Scientist: How can a small protein grip a helical surface where exposed methionines, valines and leucines lie among lysines and acidic side chains? That is the problem posed by our target, a CsoR family transcriptional regulator from unclassified Lachnospiraceae.

The target sequence is: MEENSLTQTEQHEHHHSHSHTHDEKEIRAIINRVSRSIGHLQKVKSMLEEGEDCSDVLIQMMAVRSELKSTGKLLLKEHMEHCMVEAVAEKDEESIDKLEKAIDMFVND

The starting design, a 75-residue minibinder, is: GLRRRYEIFKKKLEDFAAKTTDSFAYRVATLLLKFLAIAFADVSTEEDEKLAEEALKIAIRIFEILAKQEKKKKQ

This is the structural model for those sequences.
């Protein structure tokens, strides 16, 4: 809490539905992407079970990896926008610690 | 363009991180640098560019809060 601060801003961002509604739509879009990747990976599994060419399987597997990386970037952006602004304004070190762990895992991928 | 704006802001963040004596501010600046590196890696499509631009805007917004806090601390 800062009282002094000057956090600002707040008539809308505090609790207003635009953030809540926007987050729900963004998370649904991310979930839909995850669902598509699950289906794509199920296809990769079927290709292996049916003995399809290893090069074709690798191409599809790498496509799934690329999809997940792109989806992960979107989720990270959403999380940064909605959690990090607040964590920095309040100097919430625990939230910063969690975010550091997630970003470091992403960087090392 | 977008890449140039990123490079200019990256340098601003690096300079801030090098000068600050506040461990919290240093951690946040370092996190923003890592976040931007992720967002600007492998930008090849229009969708990649949109994401990178949004990431840059978010990072700038967070840095402005951080810089404002650092200013008040010196007073």
């Amino acid at each position: 809490m800062e009282e002094n601060s000057l956090t600002q801003t707040e008539q809308h961002e505090h609790h207003h539905s635009h953030s809540h509604t926007h987050d729900e739509k963004e998370i649904r879009a991310i979930i839909n992407r995850v669902s598509r990747s699950i289906g794509h990976l199920q296809k990769v599994k079927s290709m292996l079970e049916e003995g399809e060419d290893c090069s074709d399987v690798l191409i599809q597997m790498m496509a799934v990896r690329s999809e997940l990386k792109s989806t992960g970037k979107l989720l990270l952006k959403e999380h940064m926008e909605h959690c990090m602004v607040e964590a920095v304004a309040e100097k919430d070190e625990e939230s910063i610690d969690k975010l550091e762990k997630a970003i470091d895992m992403f960087v090392n991928d | 363009g977008l890449r140039r704006r990123y490079e200019i802001f990256k340098k601003k963040l690096e300079d801030f991180a090098a000068k600050t004596t506040d461990s919290f501010a240093y951690r946040v600046a370092t996190l923003l640098l890592k976040f931007l590196a992720i967002a600007f890696a492998d930008v090849s499509t229009e969708e990649d560019e949109k994401l990178a631009e949004e990431a840059l805007k978010i990072a700038i917004r967070i840095f402005e809060i951080l810089a404002k806090q650092e200013k008040k601390k010196k007073q």

Colleague: Its second and third helices face the target. All the structures and changes in binding here are computational predictions, unconfirmed by measurement. Each variant is built on the best design so far, the incumbent, and compared with it.

Scientist: Mutations are always in the binder, and I'll name their contact partners by target numbering. Take F35→Y with I62→V. F35 rests against the target's L76, K77 and M80, and I62 against M84, V85 and V88. Does the pair improve recognition?

Colleague: No, predicted recognition is about the same, so the incumbent stays. Y35 keeps L76 and M80 but loses K77, while V62 keeps the same partners. Preserving an aromatic ring and a branched hydrocarbon probably preserves most of the fit.

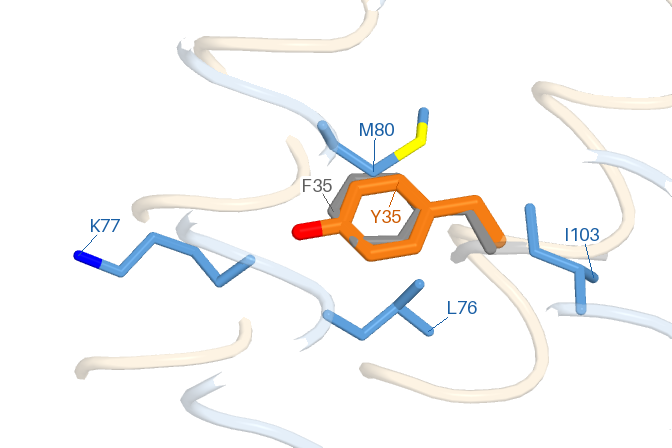
F35→Y beside target L76, K77 and M80, with the old side chain gray, the new one orange and target residues blue. Throughout, dashed lines are the polar contacts of just the one model drawn; the discussion ignores those that don't recur across predictions.

Scientist: Next are I38→E and L51→A. I38 touches the target's K73, L76, F106 and V107, with a backbone hydrogen bond to K73. L51 touches K73 and L74. Is binding better than the incumbent's?

Colleague: No, predicted binding declines. E38 gains a salt bridge to target K69 but loses L76, V107 and the hydrogen bond, and A51 makes no lasting contact. An exposed ion pair seems poor compensation for that lost packing.

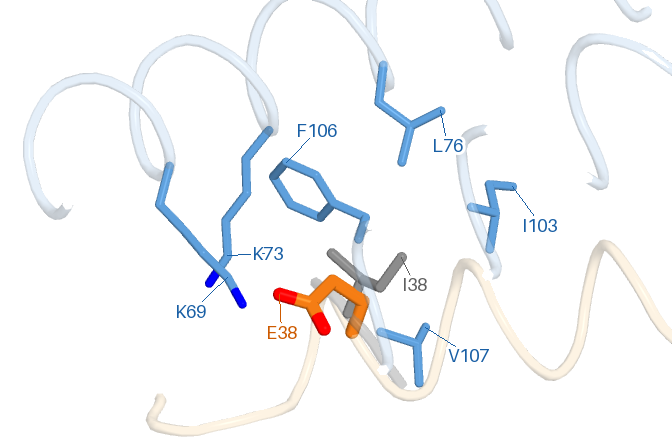
I38→E near target K69, K73, L76, F106 and V107.

Scientist: Would you expect A41→D with K72→E to help engagement? A41, in a loop, makes a backbone hydrogen bond to target K73. The binder's K72 has no stable partner.

Colleague: No, modelled engagement seems unaffected. D41 keeps that bond and pairs with target K69, while E72 stays free. Water competes for surface charges, which may explain why the salt bridge adds so little.

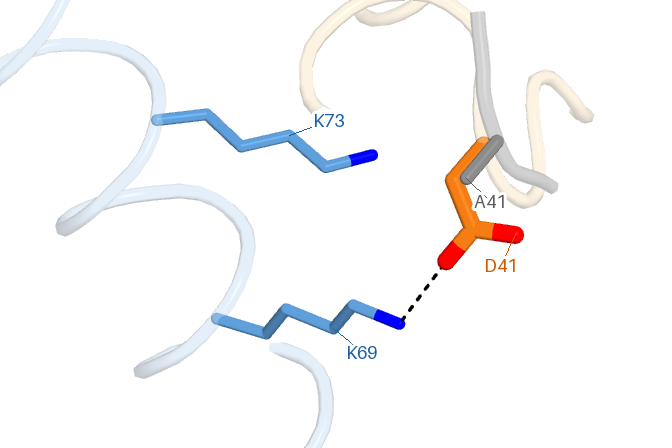
A41→D with target K69 and K73.

Scientist: Consider A39→Q and I65→Y. A39 has no regular contact, and I65 leans on target A89. Do they make the association less stable?

Colleague: No, predicted stability is about the same, and neither is kept. Q39 lies against target K73 and hydrogen-bonds to its backbone, and Y65 covers V88 and A89. But the binder's I62 loses V88 and its I38 loses packing with K73, so gains and losses may cancel.

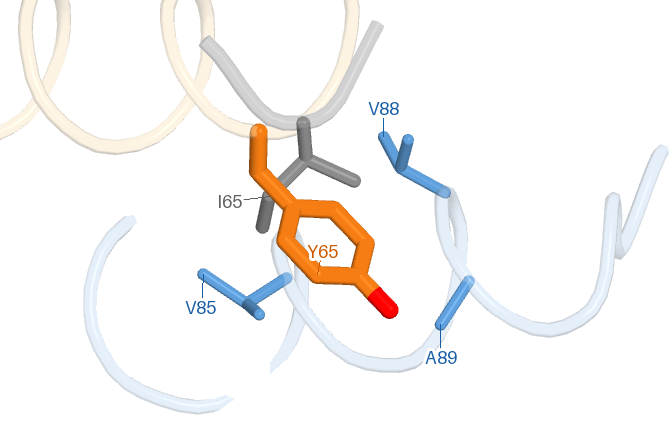
I65→Y with target V85, V88 and A89.

Scientist: What about F24→A with F35→E? F24 nestles among the target's V88, K91, E93 and I96, and F35 covers L76, K77 and M80. Does recognition improve?

Colleague: No, it is predicted to be far worse, and the binder cannot be placed reliably enough to describe new contacts. Removing both rings, and putting a charge where one met leucine and methionine, plausibly strips away important nonpolar packing.

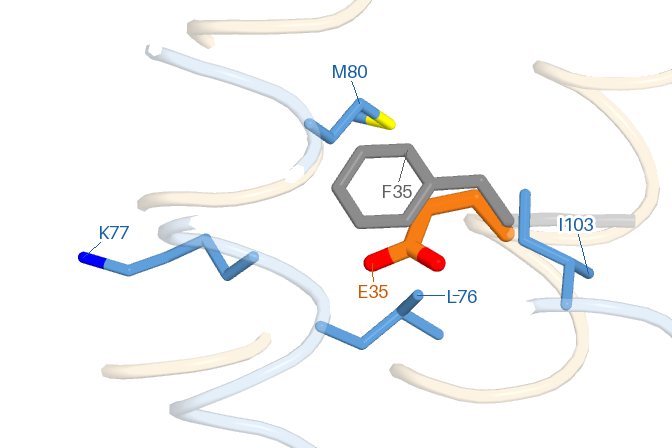
F35→E and target L76, K77, M80 and I103.

Scientist: Now R27→G, L31→A, I65→V and K72→E. R27 forms salt bridges with target E93, D97 and E100, and L31 touches M84, E100 and I103. I65 meets A89, and K72 is free. Does this variant bind better than the incumbent?

Colleague: No, computed binding falls. G27 and A31 only graze the target, although V65 reaches V88 and A89. The likely cost is losing both the charge pairing and the leucine's bulk, and glycine may also loosen the helix.

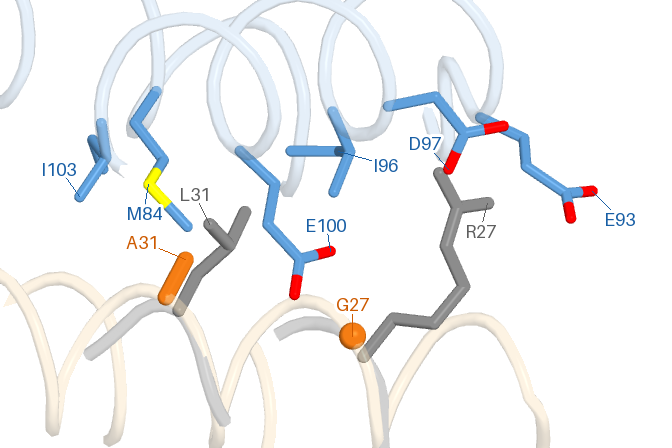
L31→A and R27→G facing target M84, E93, D97, E100 and I103.

Scientist: Suppose we combine R27→S, L31→F, I38→T and L51→V. That alters the arginine at the target's acidic cluster, the leucine by M84 and I103, the isoleucine by L76 and F106, and the leucine by L74. Should it help engagement?

Colleague: No, the prediction is that it hinders it. F31 spreads to target M80 and L99, and V51 adds K77. However, S27 has no partner, and T38 retains only F106 and V107. The added packing apparently cannot cover those losses.

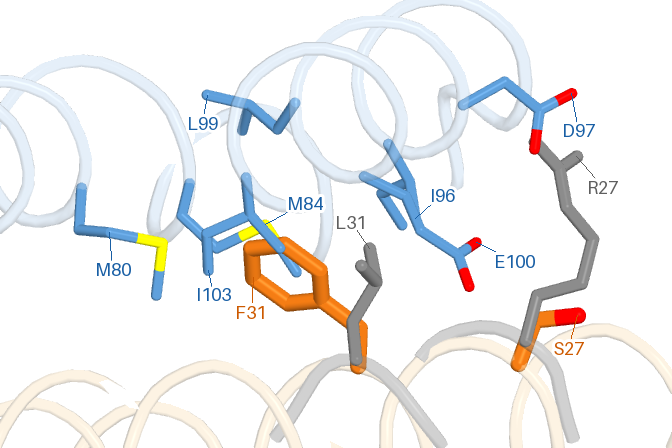
L31→F and R27→S near target M80, M84, D97, L99, E100 and I103.

Scientist: Take S23→P, L31→I, F35→Y and K72→A. S23 and K72 have no settled contacts, while L31 and F35 span the target's L76, K77, M80, M84, E100 and I103. Is the association less stable?

Colleague: No, modelled stability is similar. I31 keeps M84 and E100 but lets go of I103, Y35 keeps the phenylalanine's partners, and P23 and A72 remain unengaged. The contacting side chains change little in size, which probably explains the tolerance.

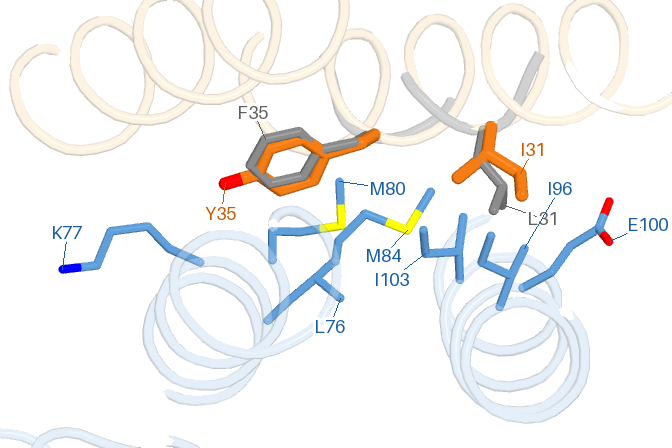
L31→I and F35→Y with target L76, K77, M80, M84 and E100.

Scientist: Then L32→E, F35→W, A41→S and E47→D. L32 just brushes target M80, and E47 brushes R33. F35 sits over L76, K77 and M80, and A41's backbone bonds to K73. Is recognition improved?

Colleague: No, predicted recognition is essentially unchanged. W35 and S41 preserve their contacts, while E32 and D47 give up marginal ones. Position 35 seems to have room for a larger aromatic ring, with no evident reward.

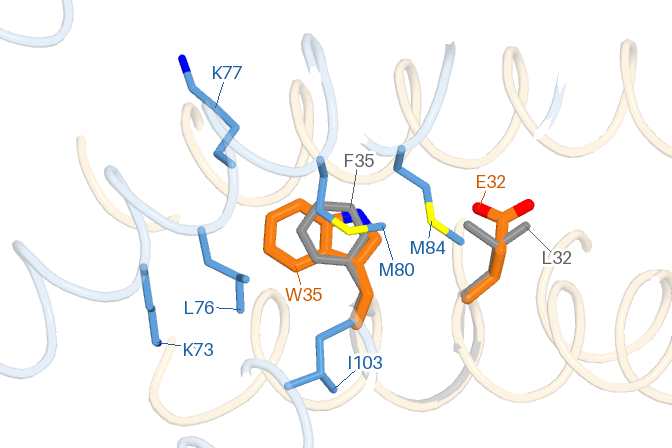
F35→W and L32→E near target L76, K77, M80 and M84.

Scientist: How does E54→W with Q69→M compare with the incumbent? E54 lies along target K77 and forms a salt bridge with it. The binder's Q69 touches K91 and hydrogen-bonds to the backbone of V88 and A89.

Colleague: Predicted binding is weaker. W54 touches K77 and E81, and M69 touches V88, A89 and K91, but the salt bridge and hydrogen bonds are gone. Nonpolar contact seems not to replace these polar links, though either mutation could dominate.

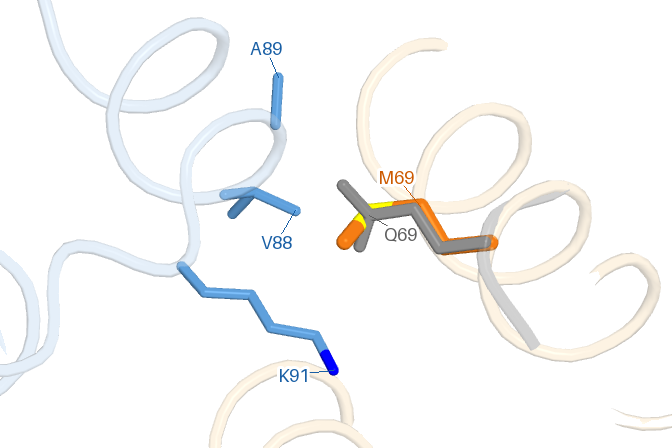
Q69→M beside target V88, A89 and K91.

Scientist: Would R27→L, L32→M, D42→F and L51→D help engagement? R27 pairs with the target's acidic cluster, L32 skims M80, D42 has no consistent partner, and L51 rests on K73 and L74.

Colleague: No, they are predicted to hinder it greatly. L27 reaches only I96, and M32 and F42 make glancing contacts. D51 trades its packing for a salt bridge to target K77. I suspect the missing arginine and the charge replacing leucine, although neither is isolated.

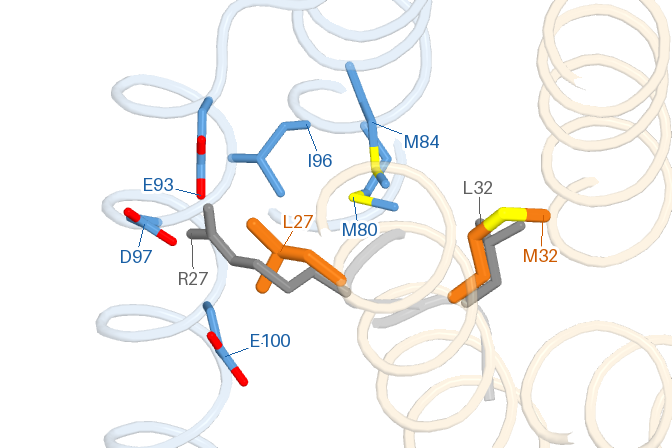
R27→L and L32→M with target M80, M84, E93, I96, D97 and E100.

Scientist: Next come L31→W, F35→I, L51→D and L66→W. The originals meet the target around M84, M80, L74 and V88, respectively. Does the association become less stable?

Colleague: Yes, much less stable in the prediction, with no dependable binding arrangement. The tryptophans may crowd the interface while positions 35 and 51 lose packing, but there are no reliable contacts to confirm that.

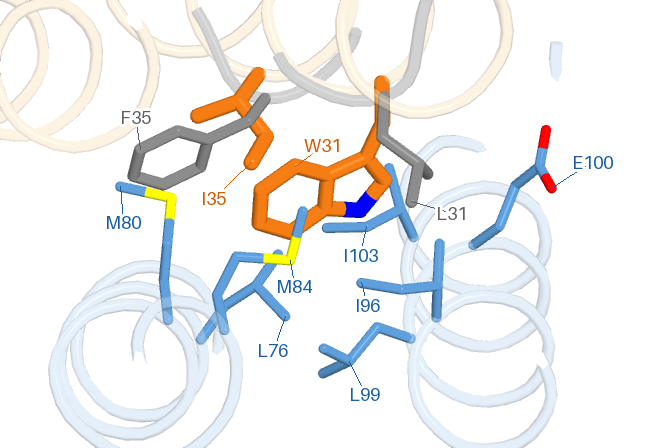
L31→W and F35→I with target L76, M80, M84 and I103.

Scientist: On the third helix, take R61→V, I65→L, L66→K and K72→L. R61 grazes target E81 and V85, I65 touches A89, L66 touches V88, and K72 is free. Does recognition improve?

Colleague: No, computed recognition worsens. V61 and L72 have no partners, and L65 shifts to V88. K66 still touches V88 but brings a positive charge near target K91, and the binder's Q69 loses its hydrogen bond to A89. Repulsion and disturbed packing may both contribute.

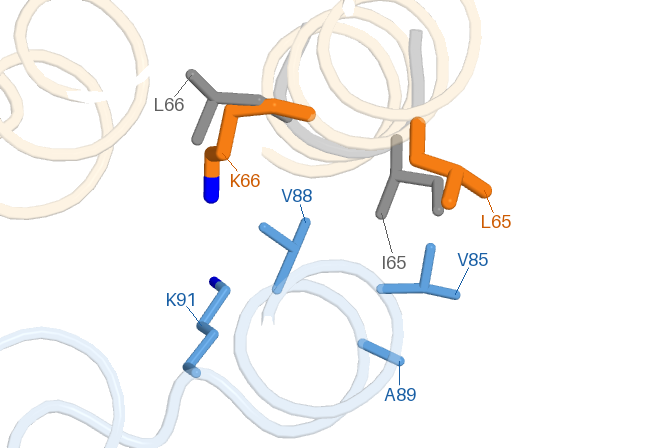
I65→L and L66→K near target V88, A89 and K91.

Scientist: Is V28→P with I58→Y an improvement on the incumbent? V28 contacts the target's M84 and V88, and I58 contacts K77, M80 and E81.

Colleague: No, predicted binding drops. P28 retains only V88 and Y58 only E81, and the binder's F24 and I62 both lose V88. A proline in the second helix or the bulky tyrosine could be unseating the binder from the methionines and their neighbors.

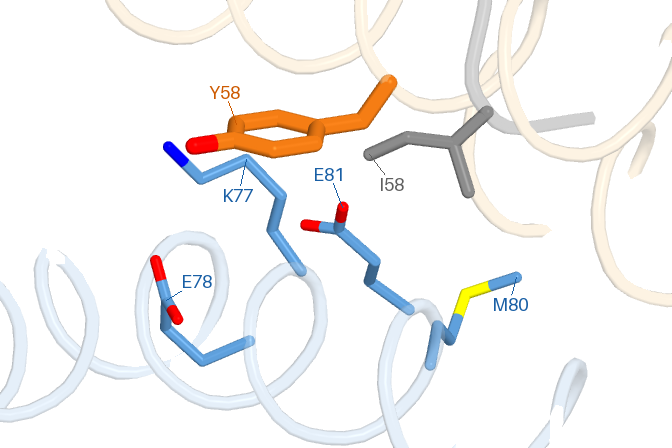
I58→Y beside target K77, M80 and E81.

Scientist: Would A41→E with K68→M help engagement? A41 has its backbone bond to target K73, and K68 makes no sustained contact.

Colleague: No, engagement looks unaffected in the model. Like the aspartate earlier, E41 keeps the bond and pairs with target K69, while M68 stays free. Again, that salt bridge seems to offer little.

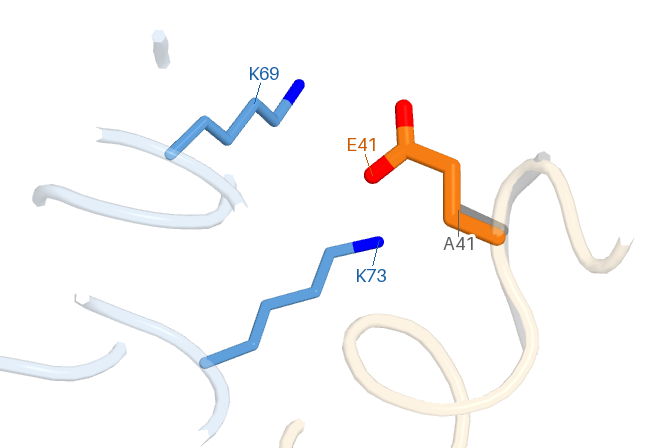
A41→E with target K69 and K73.

Scientist: Consider A39→Q with A55→S. Neither alanine has a regular target contact. Do these make the association less stable?

Colleague: No, it is predicted to become more stable, and this variant becomes the incumbent. Q39 lies against target K73 and hydrogen-bonds to its backbone. S55 brushes K77, which the binder's L51 now also touches. The hydrogen bond plausibly helps, but Q39 gave no net gain alongside I65→Y, so it cannot take sole credit.

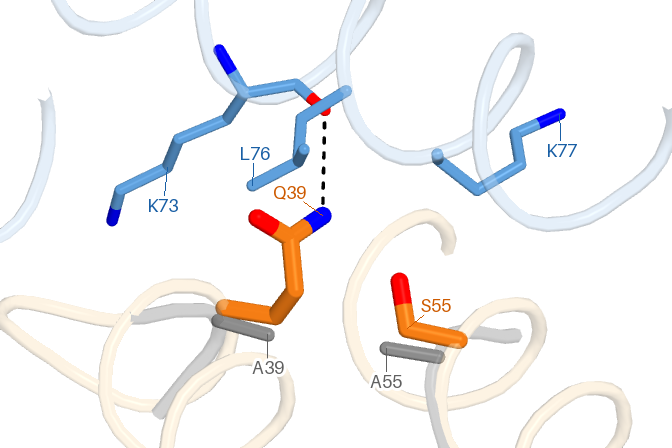
A39→Q and A55→S near target K73, L76 and K77.

Scientist: On that background, take L31→I, I58→P, I62→M and F63→L. L31 now touches target M84, L99, E100 and I103. I58 meets K77, M80 and E81, I62 meets M84, V85 and V88, and F63 has no target partner. Does recognition improve?

Colleague: Yes, predicted recognition improves, and all four carry forward into the new incumbent. I31 keeps L99 and E100, P58 keeps M80 and E81, and L63 stays off the target. M62 adds M80 to the isoleucine's partners, so its flexible chain may fit this patch better. Proline usually strains a helix, and the contacts don't explain why it is accommodated here.

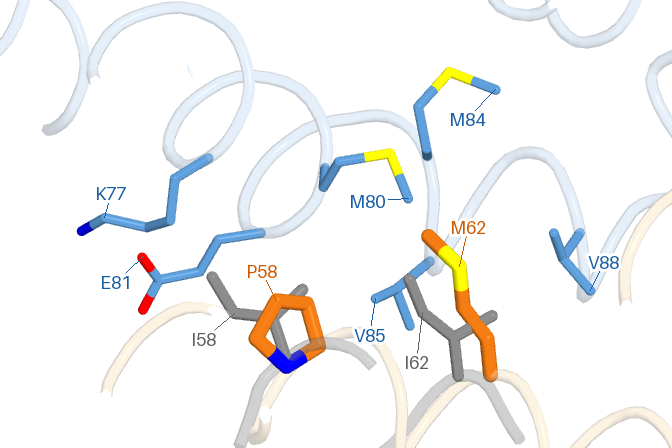
I62→M and I58→P with target M80, E81, M84, V85 and V88.

Scientist: How do R3→M and A17→I compare with that incumbent? Both positions lie in the first helix, without lasting target contacts.

Colleague: Predicted binding is on a par, so neither is kept. The replacements don't engage the target either, which probably explains it.

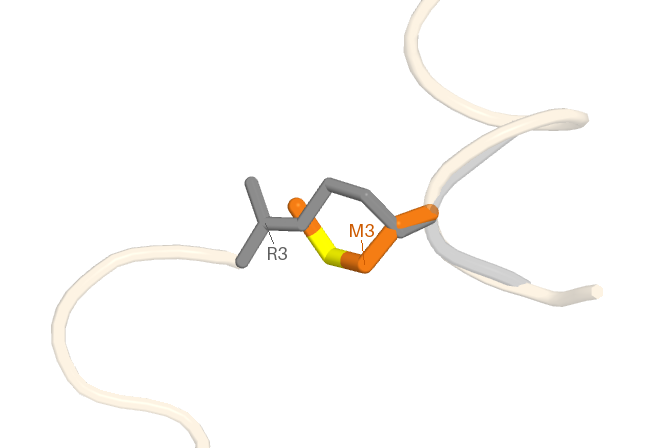
R3→M, with no target residue close enough to be drawn.

Scientist: Which design is best overall?

Colleague: The one carrying L31→I, A39→Q, A55→S, I58→P, I62→M and F63→L. It is predicted to bind far better than the start, with a confidently modelled interface.

Its sequence is: GLRRRYEIFKKKLEDFAAKTTDSFAYRVATILLKFLAIQFADVSTEEDEKLAEESLKPAIRMLEILAKQEKKKKQ

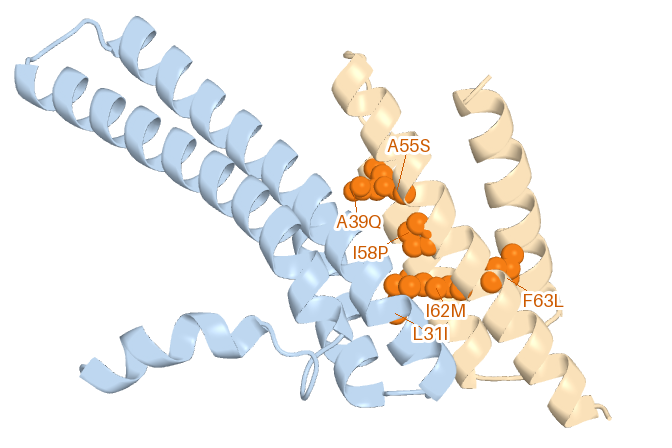
The final complex, with the target pale blue, the binder pale orange and side chains that differ from the start as orange spheres.

Scientist: So what does this target want from a binder?

Colleague: The predictions favor a nonpolar contact strip edged with well-placed polar groups, although grouped mutations make each position's role an inference. On the binder, keep F24 against target V88 and I96, and an aromatic residue at 35 over L76 and M80. Favor medium-sized nonpolar side chains at 31, 38 and 51, a compact one at 58, and methionine at 62 across target M80, M84, V85 and V88. I65 and L66 extend that cover toward A89.

For polar contacts, the models favor binder R27 against target E93, D97 and E100, binder E54 against target K77, and glutamines at 39 and 69 that reach the target's backbone. Acids at 41 bring no predicted gain. Avoid removing the arginine at 27, putting acids at 35, 38 or 51, placing a lysine near target K91, or trading the polar links for hydrophobic bulk.